# Mutating a minibinder against a polyketide cyclase / dehydrase and lipid transport protein

Target sequence (possibly one domain of the protein): MTPIVSTFEVARPPHEVYAYLTDPTRFPEWQPDVARVRVEAGRPAGVGSRFATTRRIGRIEHTTTQEVTRSDPPHGWAARGVDGPFRPGATVTVEPIDGGGSRVTVALEFEGSGIGRLLPLEVIGRMAARSAPRSYQNLRRLLERDT

Starting minibinder, 64 residues: MRRATFTFDVENDAGEERIIPITLTWPDSLAEADVRFNAEILANYVLEFGDDSPVAEFNRRLLQ

Here is the predicted structure of the unmutated complex.
Amino acid sequence: MTPIVSTFEVARPPHEVYAYLTDPTRFPEWQPDVARVRVEAGRPAGVGSRFATTRRIGRIEHTTTQEVTRSDPPHGWAARGVDGPFRPGATVTVEPIDGGGSRVTVALEFEGSGIGRLLPLEVIGRMAARSAPRSYQNLRRLLERDT
Amino acid sequence: MRRATFTFDVENDAGEERIIPITLTWPDSLAEADVRFNAEILANYVLEFGDDSPVAEFNRRLLQ
């Protein structure tokens, strides 16, 4: 499967960008389709932590649990779905740029298991490509807002 | 073999709402709940892009 890769810049330092972007409890603030996130209690912070993300698809809510597989602040982060027939994955890289800003690269992958791997790749890819730019615009606006 | 038409009330980001039927045929060995979940994804795709060709392709793959 070919990952969907996006690169964008944020006029904030890497540690601020990384901390916000990789905190799953903040996903509803910048990802329009996320209704809520719950972090699983009793697991370590960082690698091995799990969070359940409830997303809206049309009028229906669907919950997917992901596990953090890489946590290297303020630069690298990754998570992978651990349940169900549809398992989203994300890899995040944050790099410093001249002037004190950051370059963010997000790679989204989708892994089917069981029946889910029979979905045509264009379905997953086109839907993800449609929604991701809006999320990244929101993320940038929120982080660049002076408070 | 099992065959069913699932109907979904779906809404896109522009607020357009439609009832989208998805008809699939699948082997009895597959759980209907899993088939229905994927049908719902396809219904949202159909509303968003106006293209139901992936429905037929998914069904073809189910029958293999």
């Amino acid at each position: 499967m070919t990952p969907i890769v996006s690169t964008f810049e944020v006029a904030r330092p890497p540690h601020e960008v990384y901390a916000y972007l990789t905190d799953p409890t903040r996903f509803p603030e910048w990802q329009p389709d996320v209704a809520r996130v719950r972090v699983e209690a009793g697991r370590p912070a960082g690698v091995g932590s799990r969070f359940a993300t409830t997303r809206r698809i049309g009028r229906i809510e669907h919950t997917t649990t992901q596990e953090v597989t890489r946590s290297d602040p303020p630069h690298g982060w990754a998570a992978r779905g651990v349940d169900g027939p549809f398992r989203p994955g994300a890899t995040v890289t944050v790099e410093p740029i001249d002037g004190g800003g950051s370059r963010v690269t997000v790679a989204l992958e989708f892994e089917g298991s069981g029946i889910g791997r029979l979905l045509p790749l264009e379905v997953i890819g086109r839907m993800a490509a449609r929604s991701a730019p809006r999320s990244y615009q929101n993320l940038r606006r929120l982080l660049e807002r002076d408070t | 073999m099992r065959r069913a038409t699932f109907t979904f009330d779906v809404e896109n980001d522009a607020g357009e709402e439609r009832i989208i039927p998805i008809t699939l045929t699948w082997p009895d060995s597959l759980a209907e709940a899993d088939v229905r979940f994927n049908a719902e994804i396809l219904a949202n795709y159909v509303l968003e892009f106006g293209d139901d060709s992936p429905v037929a392709e998914f069904n073809r793959r189910l029958l293999q």

The site on the target had a hydrophobic middle, including P85, F86, I115, L118, L119, P120 and V123. On one flank, a strand and loop segment from I57 to H62 presented two isoleucines and R59. On the other, a helix presented E122, R126, M127 and R130.

The starting binder laid its first helix across this surface, from D34 to F49. Its second helix touched the target from I115 to V123, and acidic residues on its strands formed salt bridges with target R59. All structures were computed, and whether a mutation strengthened, weakened or preserved binding was likewise judged by computation, not measurement.

## Round 1: A31S and S53A

Binder A31, in a loop, had no steady target contact, and S53, in the second helix, only grazed target E122. After both mutations, the binder showed a predicted gain in affinity over the starting design and became the running best.

Neither new residue touched the target steadily. Binder R61 gained packing on target P120, while other contacts, including binder N38 with target L119, disappeared. Alanine may have stabilized the helix, but the contacts did not explain the gain, and neither mutation was tested alone.

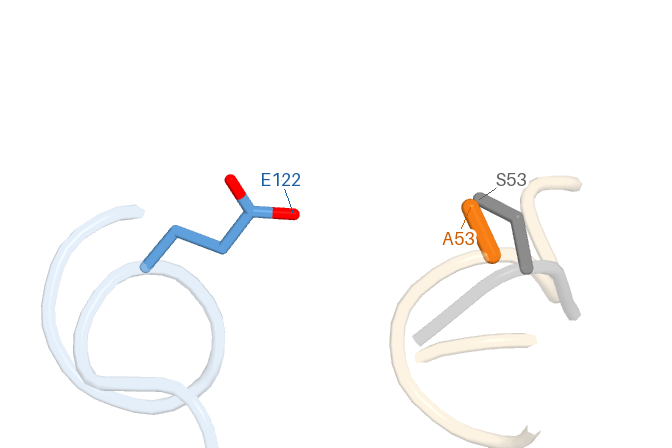
S53A near target E122, with the old side chain in gray, the new one in orange and the target in blue. Each close-up shows one of several predicted models, with close polar atoms joined by dashes; some don't hold up in repeat predictions, and the text doesn't count them.

## Round 2: A4V and N38L

Binder A4, on the first strand, made no steady contact, while N38, in the first helix, brushed target F86, I115 and L119. Carrying both mutations, the binder was predicted to bind better than the running best, and both were kept.

L38 packed against target F86, I115, L118 and L119, and binder L42 reached target V123. V4 stayed off the interface. Replacing a polar amide with leucine in this hydrophobic patch was the likely benefit, although a contribution from A4V could not be excluded.

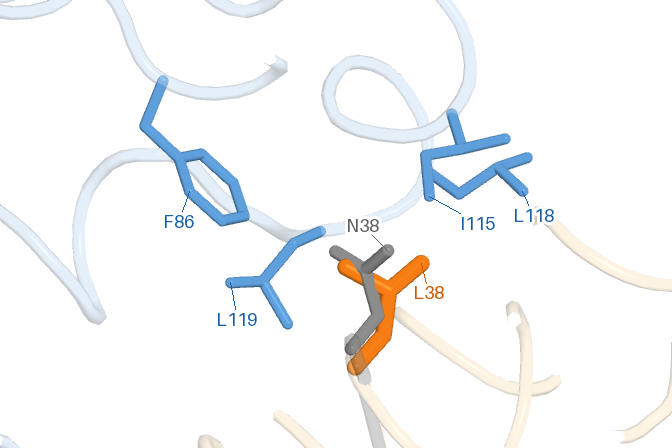
N38L among target F86, I115, L118 and L119.

## Round 3: L38M and N59Q

Binder L38 sat against target F86, I115, L118 and L119, whereas binder N59, in the second helix, had no steady partner. With both mutations, modelled binding came out about equal to the running best, which stayed in place.

M38 traded target L118 for P85 and kept the other contacts. Methionine, also nonpolar, apparently covered the patch about as well.

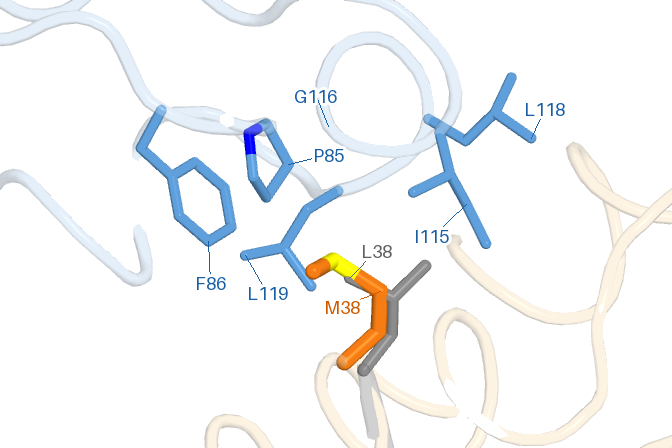
L38M with target P85, F86, I115, L118 and L119.

## Round 4: L30Y and L38R

Binder L30 reached from its loop to target L118, beside the patch covered by binder L38. Of the running best and this variant, the better predicted binder was the running best.

Y30 touched target I115 and L118. R38 lay against target P85, I115 and L119 but no longer F86 or L118. A charge among nonpolar side chains was a plausible cost, though the tyrosine may have shared the blame.

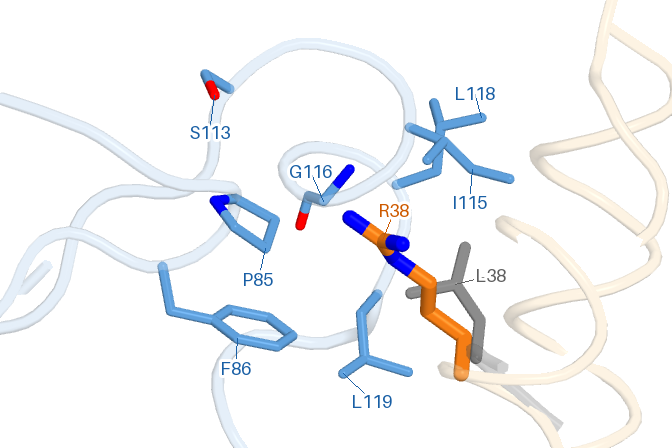
L38R with target P85, F86, I115, L118 and L119.

## Round 5: A14D

Binder A14 lay in a loop without steady target contact. The A14D substitution was neutral with respect to predicted affinity and was not kept.

D14 found no partner either, so the added charge was probably too far from the target's arginines to matter.

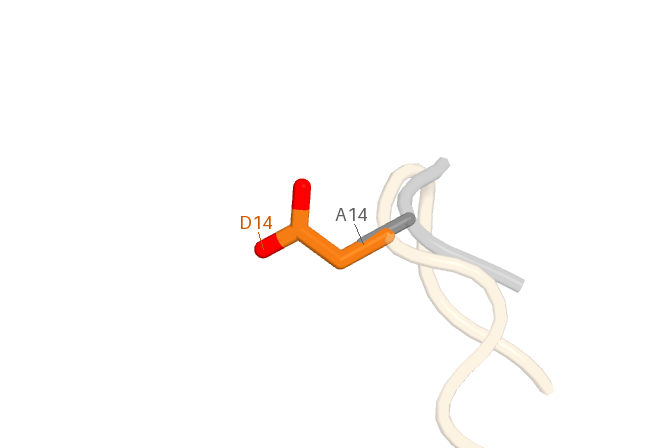
A14D, with no target residue close enough to be drawn.

## Round 6: E40L

Binder E40, in the first helix, rested on target I60. In silico, E40L lowered affinity for the target and was dropped.

L40 touched both I57 and I60 of the target, but binder F37 and L38 lost their packing on target F86. The extra contact on the flank may have drawn the helix away from the middle of the site.

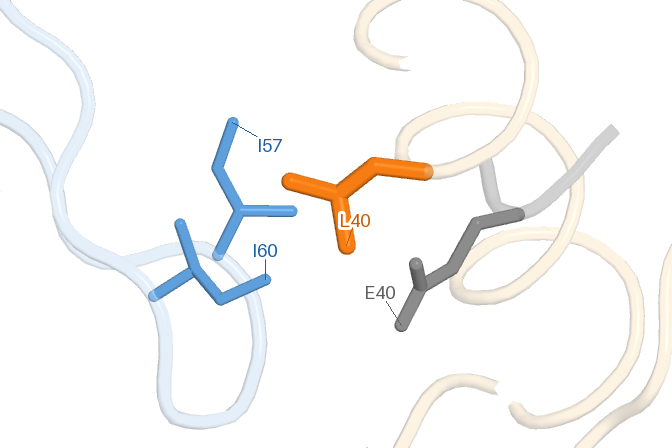
E40L beside target I57 and I60.

## Round 7: L38P and F49N

Binder L38 covered the hydrophobic patch, and F49, farther along the same helix, lay against target R126, M127 and R130. After both mutations, the binder showed a large predicted loss in affinity relative to the running best.

P38 retained only target F86 and L119, and N49 replaced the ring's packing with a hydrogen bond to target R126. Proline probably strained the helix, while asparagine offered much less nonpolar surface. Their separate costs were unresolved.

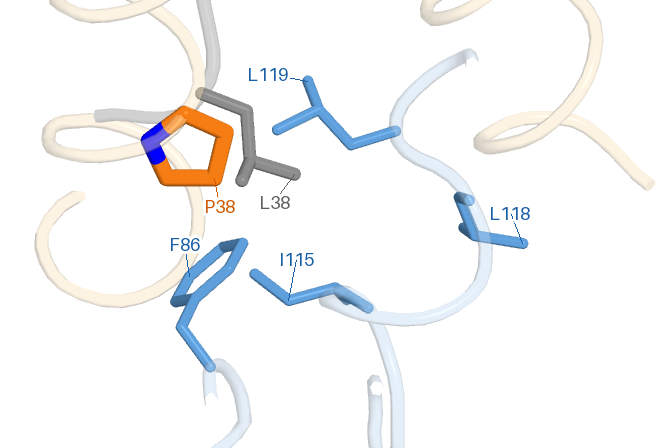
L38P with target F86, I115, L118 and L119.

## Round 8: L38M

Binder L38, in contact with target F86, I115, L118 and L119, was this time changed alone. Carrying L38M, the binder was expected to bind like the running best, so leucine stayed.

M38 again gained target P85 and lost L118. Together with round 3, this suggested that either hydrophobic side chain suited the position and that N59Q had mattered little.

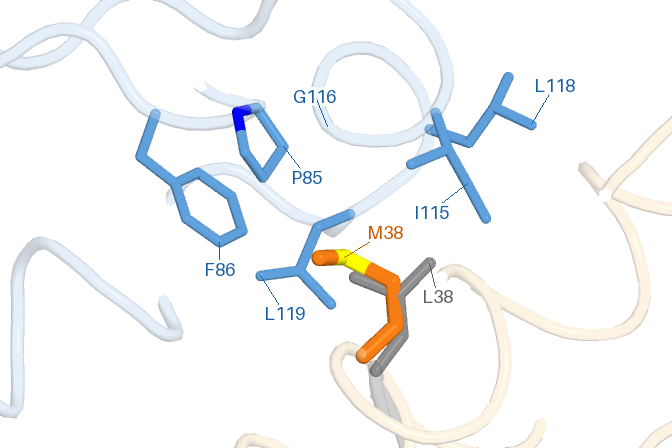
L38M among target P85, F86, I115, L118 and L119.

## Round 9: F37V

Binder F37, in the first helix, packed against target H62 and F86. With F37V, computed binding came out weaker than for the running best.

V37 touched target H62 and P85 but not F86, and neighboring binder L38 lost target F86 and L118. Valine was probably too short to stand in for the ring, and its β-branched shape is also less favorable in a helix.

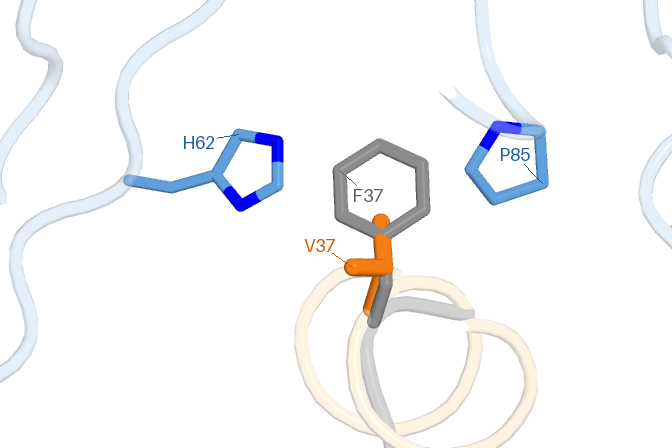
F37V with target H62 and P85, the old binder laid onto the new pose.

## Round 10: D34N

Binder D34, early in the first helix, leaned on target I115. Between the running best and the D34N variant, neither was predicted to be the better binder, and aspartate stayed.

N34 made the same contact, suggesting that this packing did not depend on charge.

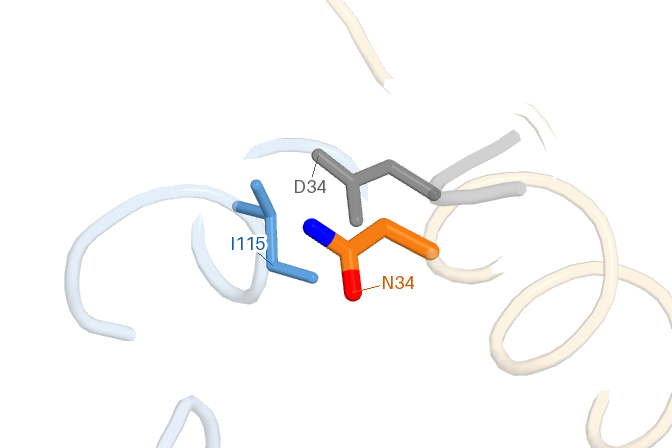
D34N beside target I115.

## Round 11: F37V and E57A

Binder F37 contacted target H62 and F86, and binder E57, in the second helix, rested on target P120. The double substitution greatly reduced predicted affinity.

V37 touched only target P85, and A57 scarcely reached P120. Because F37V alone had cost less, shortening binder E57 probably added to the loss, at least in this combination.

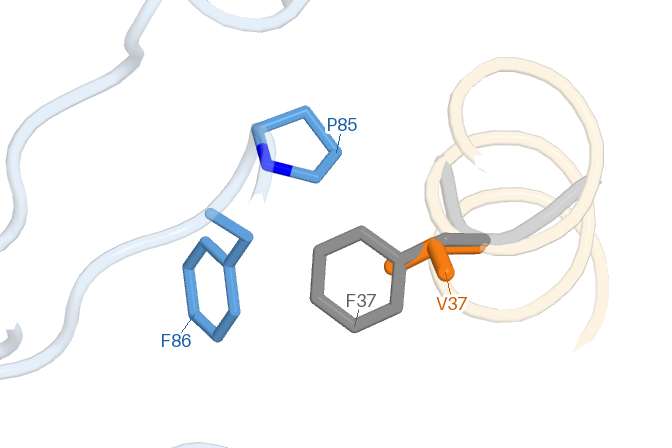
F37V with target P85 and F86, the old binder laid onto the new pose.

## Round 12: E11D and E40L

Binder E11, on the first strand, formed a salt bridge with target R59, and binder E40 touched target I60. In silico, the pair lowered affinity for the target.

The shorter D11 only grazed target G58 and R59. L40 again contacted target I57 and I60 while binder F37 and L38 lost target F86. E40L alone had given a similar outcome, so the broken salt bridge had no clear cost of its own.

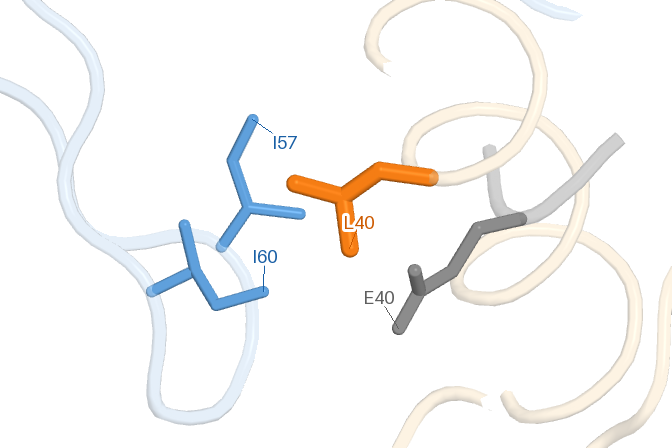
E40L with target I57 and I60.

## Round 13: D9N

Binder D9, on the first strand, held target R59 through a salt bridge and a backbone hydrogen bond. After D9N, the binder showed predicted parity in affinity with the running best, which was retained.

N9 kept the hydrogen bond and lost the salt bridge. That charge pair apparently added little, perhaps because binder E11 also paired with target R59.

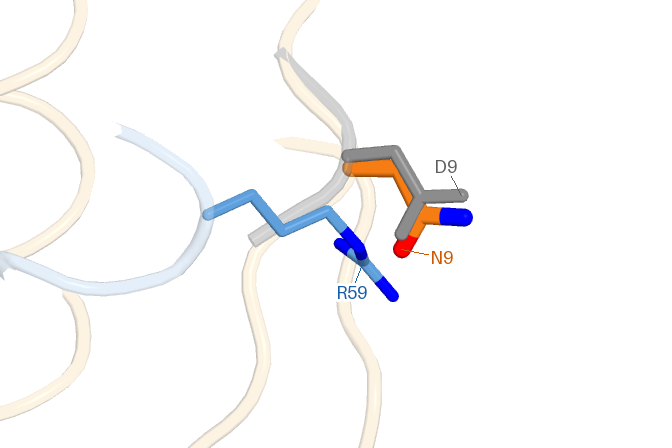
D9N beside target R59.

## Round 14: P54F

Binder P54, near the start of the second helix, sat against target V123. Carrying P54F, the binder was predicted to bind far worse than the running best.

The variant could not be placed reliably on the target, so its contacts were unknown. The bulky ring may not have fitted, or proline may have been needed to shape the start of the helix.

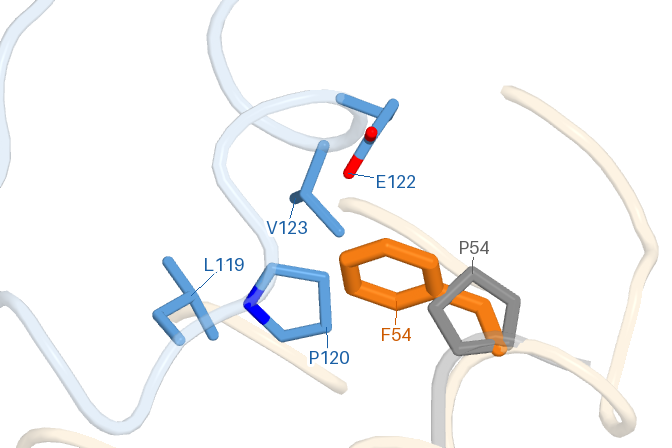
P54F with target L119, P120, E122 and V123, the variant laid onto the earlier design's pose.

## Round 15: E48A

Binder E48, late in the first helix, lay along target R130 and formed a salt bridge with it. With E48A, modelled binding came out about equal to the running best, and the mutation was not kept.

A48 instead hydrogen-bonded to target R130 through its backbone. This may have compensated, or the salt bridge may have been worth little, as is common where water competes for the charges.

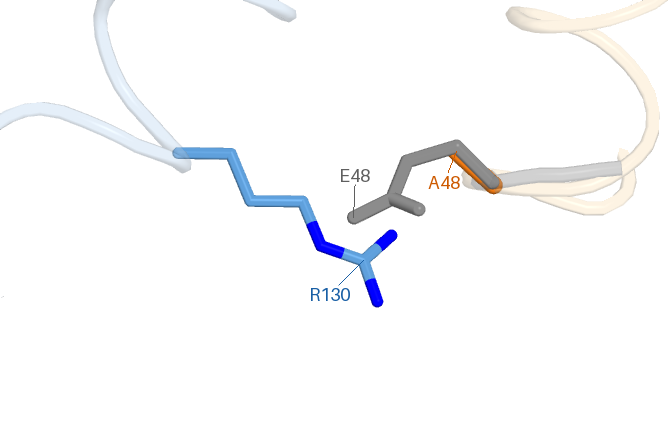
E48A beside target R130.

## Round 16: F37I

Binder F37 spanned target H62 and F86. Of the running best and the F37I variant, the running best was the better predicted binder.

I37 touched only target P85, and binder L38 lost target F86 and L118, as it had with valine. Hydrophobicity alone seemed insufficient, since neither β-branched residue reproduced the ring's contacts.

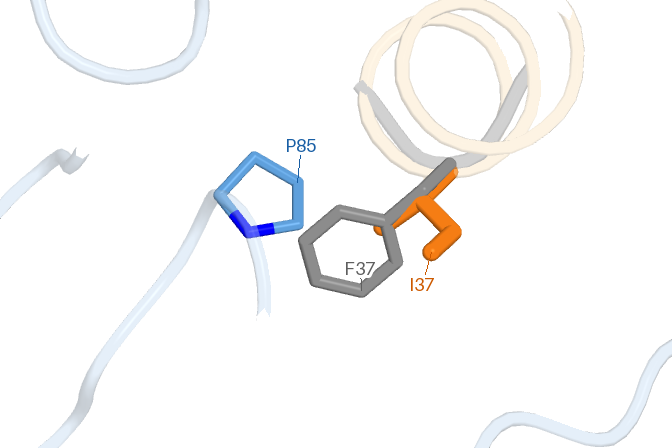
F37I with target P85, the old binder laid onto the new pose.

## Round 17: V46I

Binder V46, in the first helix, had no steady target contact. The V46I substitution enhanced predicted affinity, and the variant became the running best.

I46 made no steady contact either, but binder D13 gained a salt bridge with target R134, and binder F58 settled against target L119. The effect was presumably indirect, with the larger side chain perhaps adjusting the binder's internal packing.

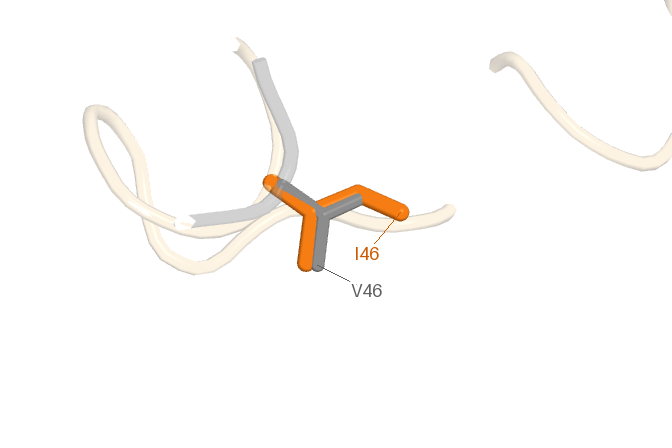
V46I, with no target residue near enough to be drawn.

## Round 18: N44I and R61L

Binder N44, in the first helix, touched target I57. Binder R61, in the second, packed against target L118 and P120 and hydrogen-bonded to the backbone of target R117 and L119. In silico, the two mutations sharply lowered affinity.

I44 added target I60, while L61 kept the packing but lost the hydrogen bonds. Binder D13 also lost its salt bridge with target R134. Leucine's side chain cannot donate to backbone carbonyls, which was a likely cost, though neither mutation was isolated.

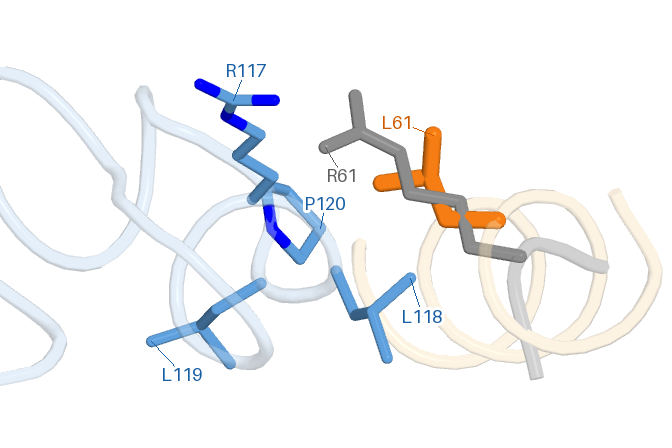
R61L with target R117, L118, L119 and P120.

## Round 19: E40W

Binder E40 still rested on target I60. After E40W, the binder showed a predicted loss in affinity relative to the running best.

W40 spread over target I57, G58, R59 and I60 and hydrogen-bonded to the I57 backbone. However, binder F37 lost target F86, and binder L42 lost target L119 and V123. As with leucine here, contact on the flank seemed to come at the expense of the middle.

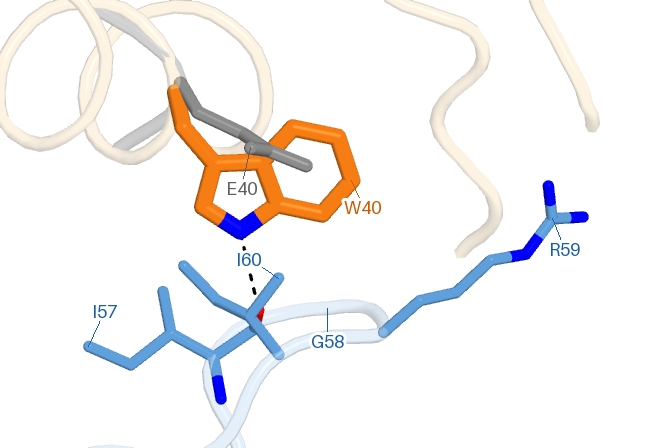
E40W with target I57, G58, R59 and I60.

## The best design

The best design overall came from round 17 and carried A4V, A31S, N38L, V46I and S53A. It was predicted to bind far better than the starting design, and its interface was modelled with confidence.

Final sequence: MRRVTFTFDVENDAGEERIIPITLTWPDSLSEADVRFLAEILANYILEFGDDAPVAEFNRRLLQ

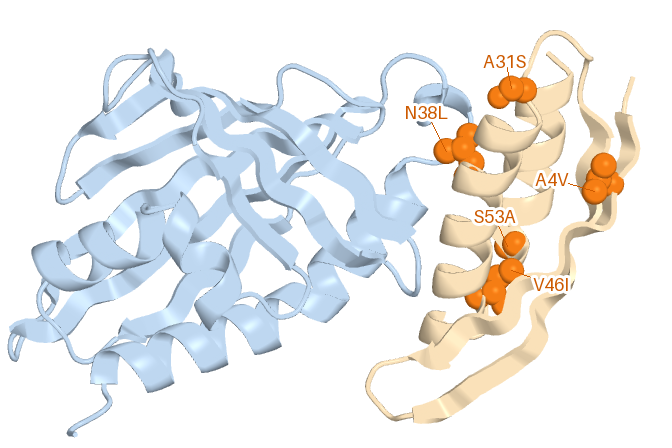
The whole final complex, with the target in pale blue, the binder in pale orange and the side chains that differ from the start as orange spheres.

## What this target wants from a binder

The predictions favored a helix seated on the hydrophobic surface around target F86, I115, L118 and L119. Binder position 38 did best with leucine or methionine, and position 37 with phenylalanine over valine or isoleucine. Many variants with weaker predicted binding lost packing on target F86. Binder I41 and L42 extended the nonpolar face, and the rings of Y45 and F49 covered target R126 and M127, though none of these was mutated alone.

On the binder's second helix, the predictions favored proline at 54. Paired mutations also pointed, less firmly, to glutamate at 57 against target P120 and to arginine at 61 for hydrogen bonds to the target's backbone. Away from direct contact, isoleucine was preferred to valine at binder position 46. The charges of binder D9, D34 and E48 each appeared dispensable.

The predictions argued against phenylalanine at binder position 54 and, from paired mutations only, against arginine or proline at 38. They also favored keeping glutamate at 40, where leucine and tryptophan touched more of the target's flank but loosened the packing in its hydrophobic middle.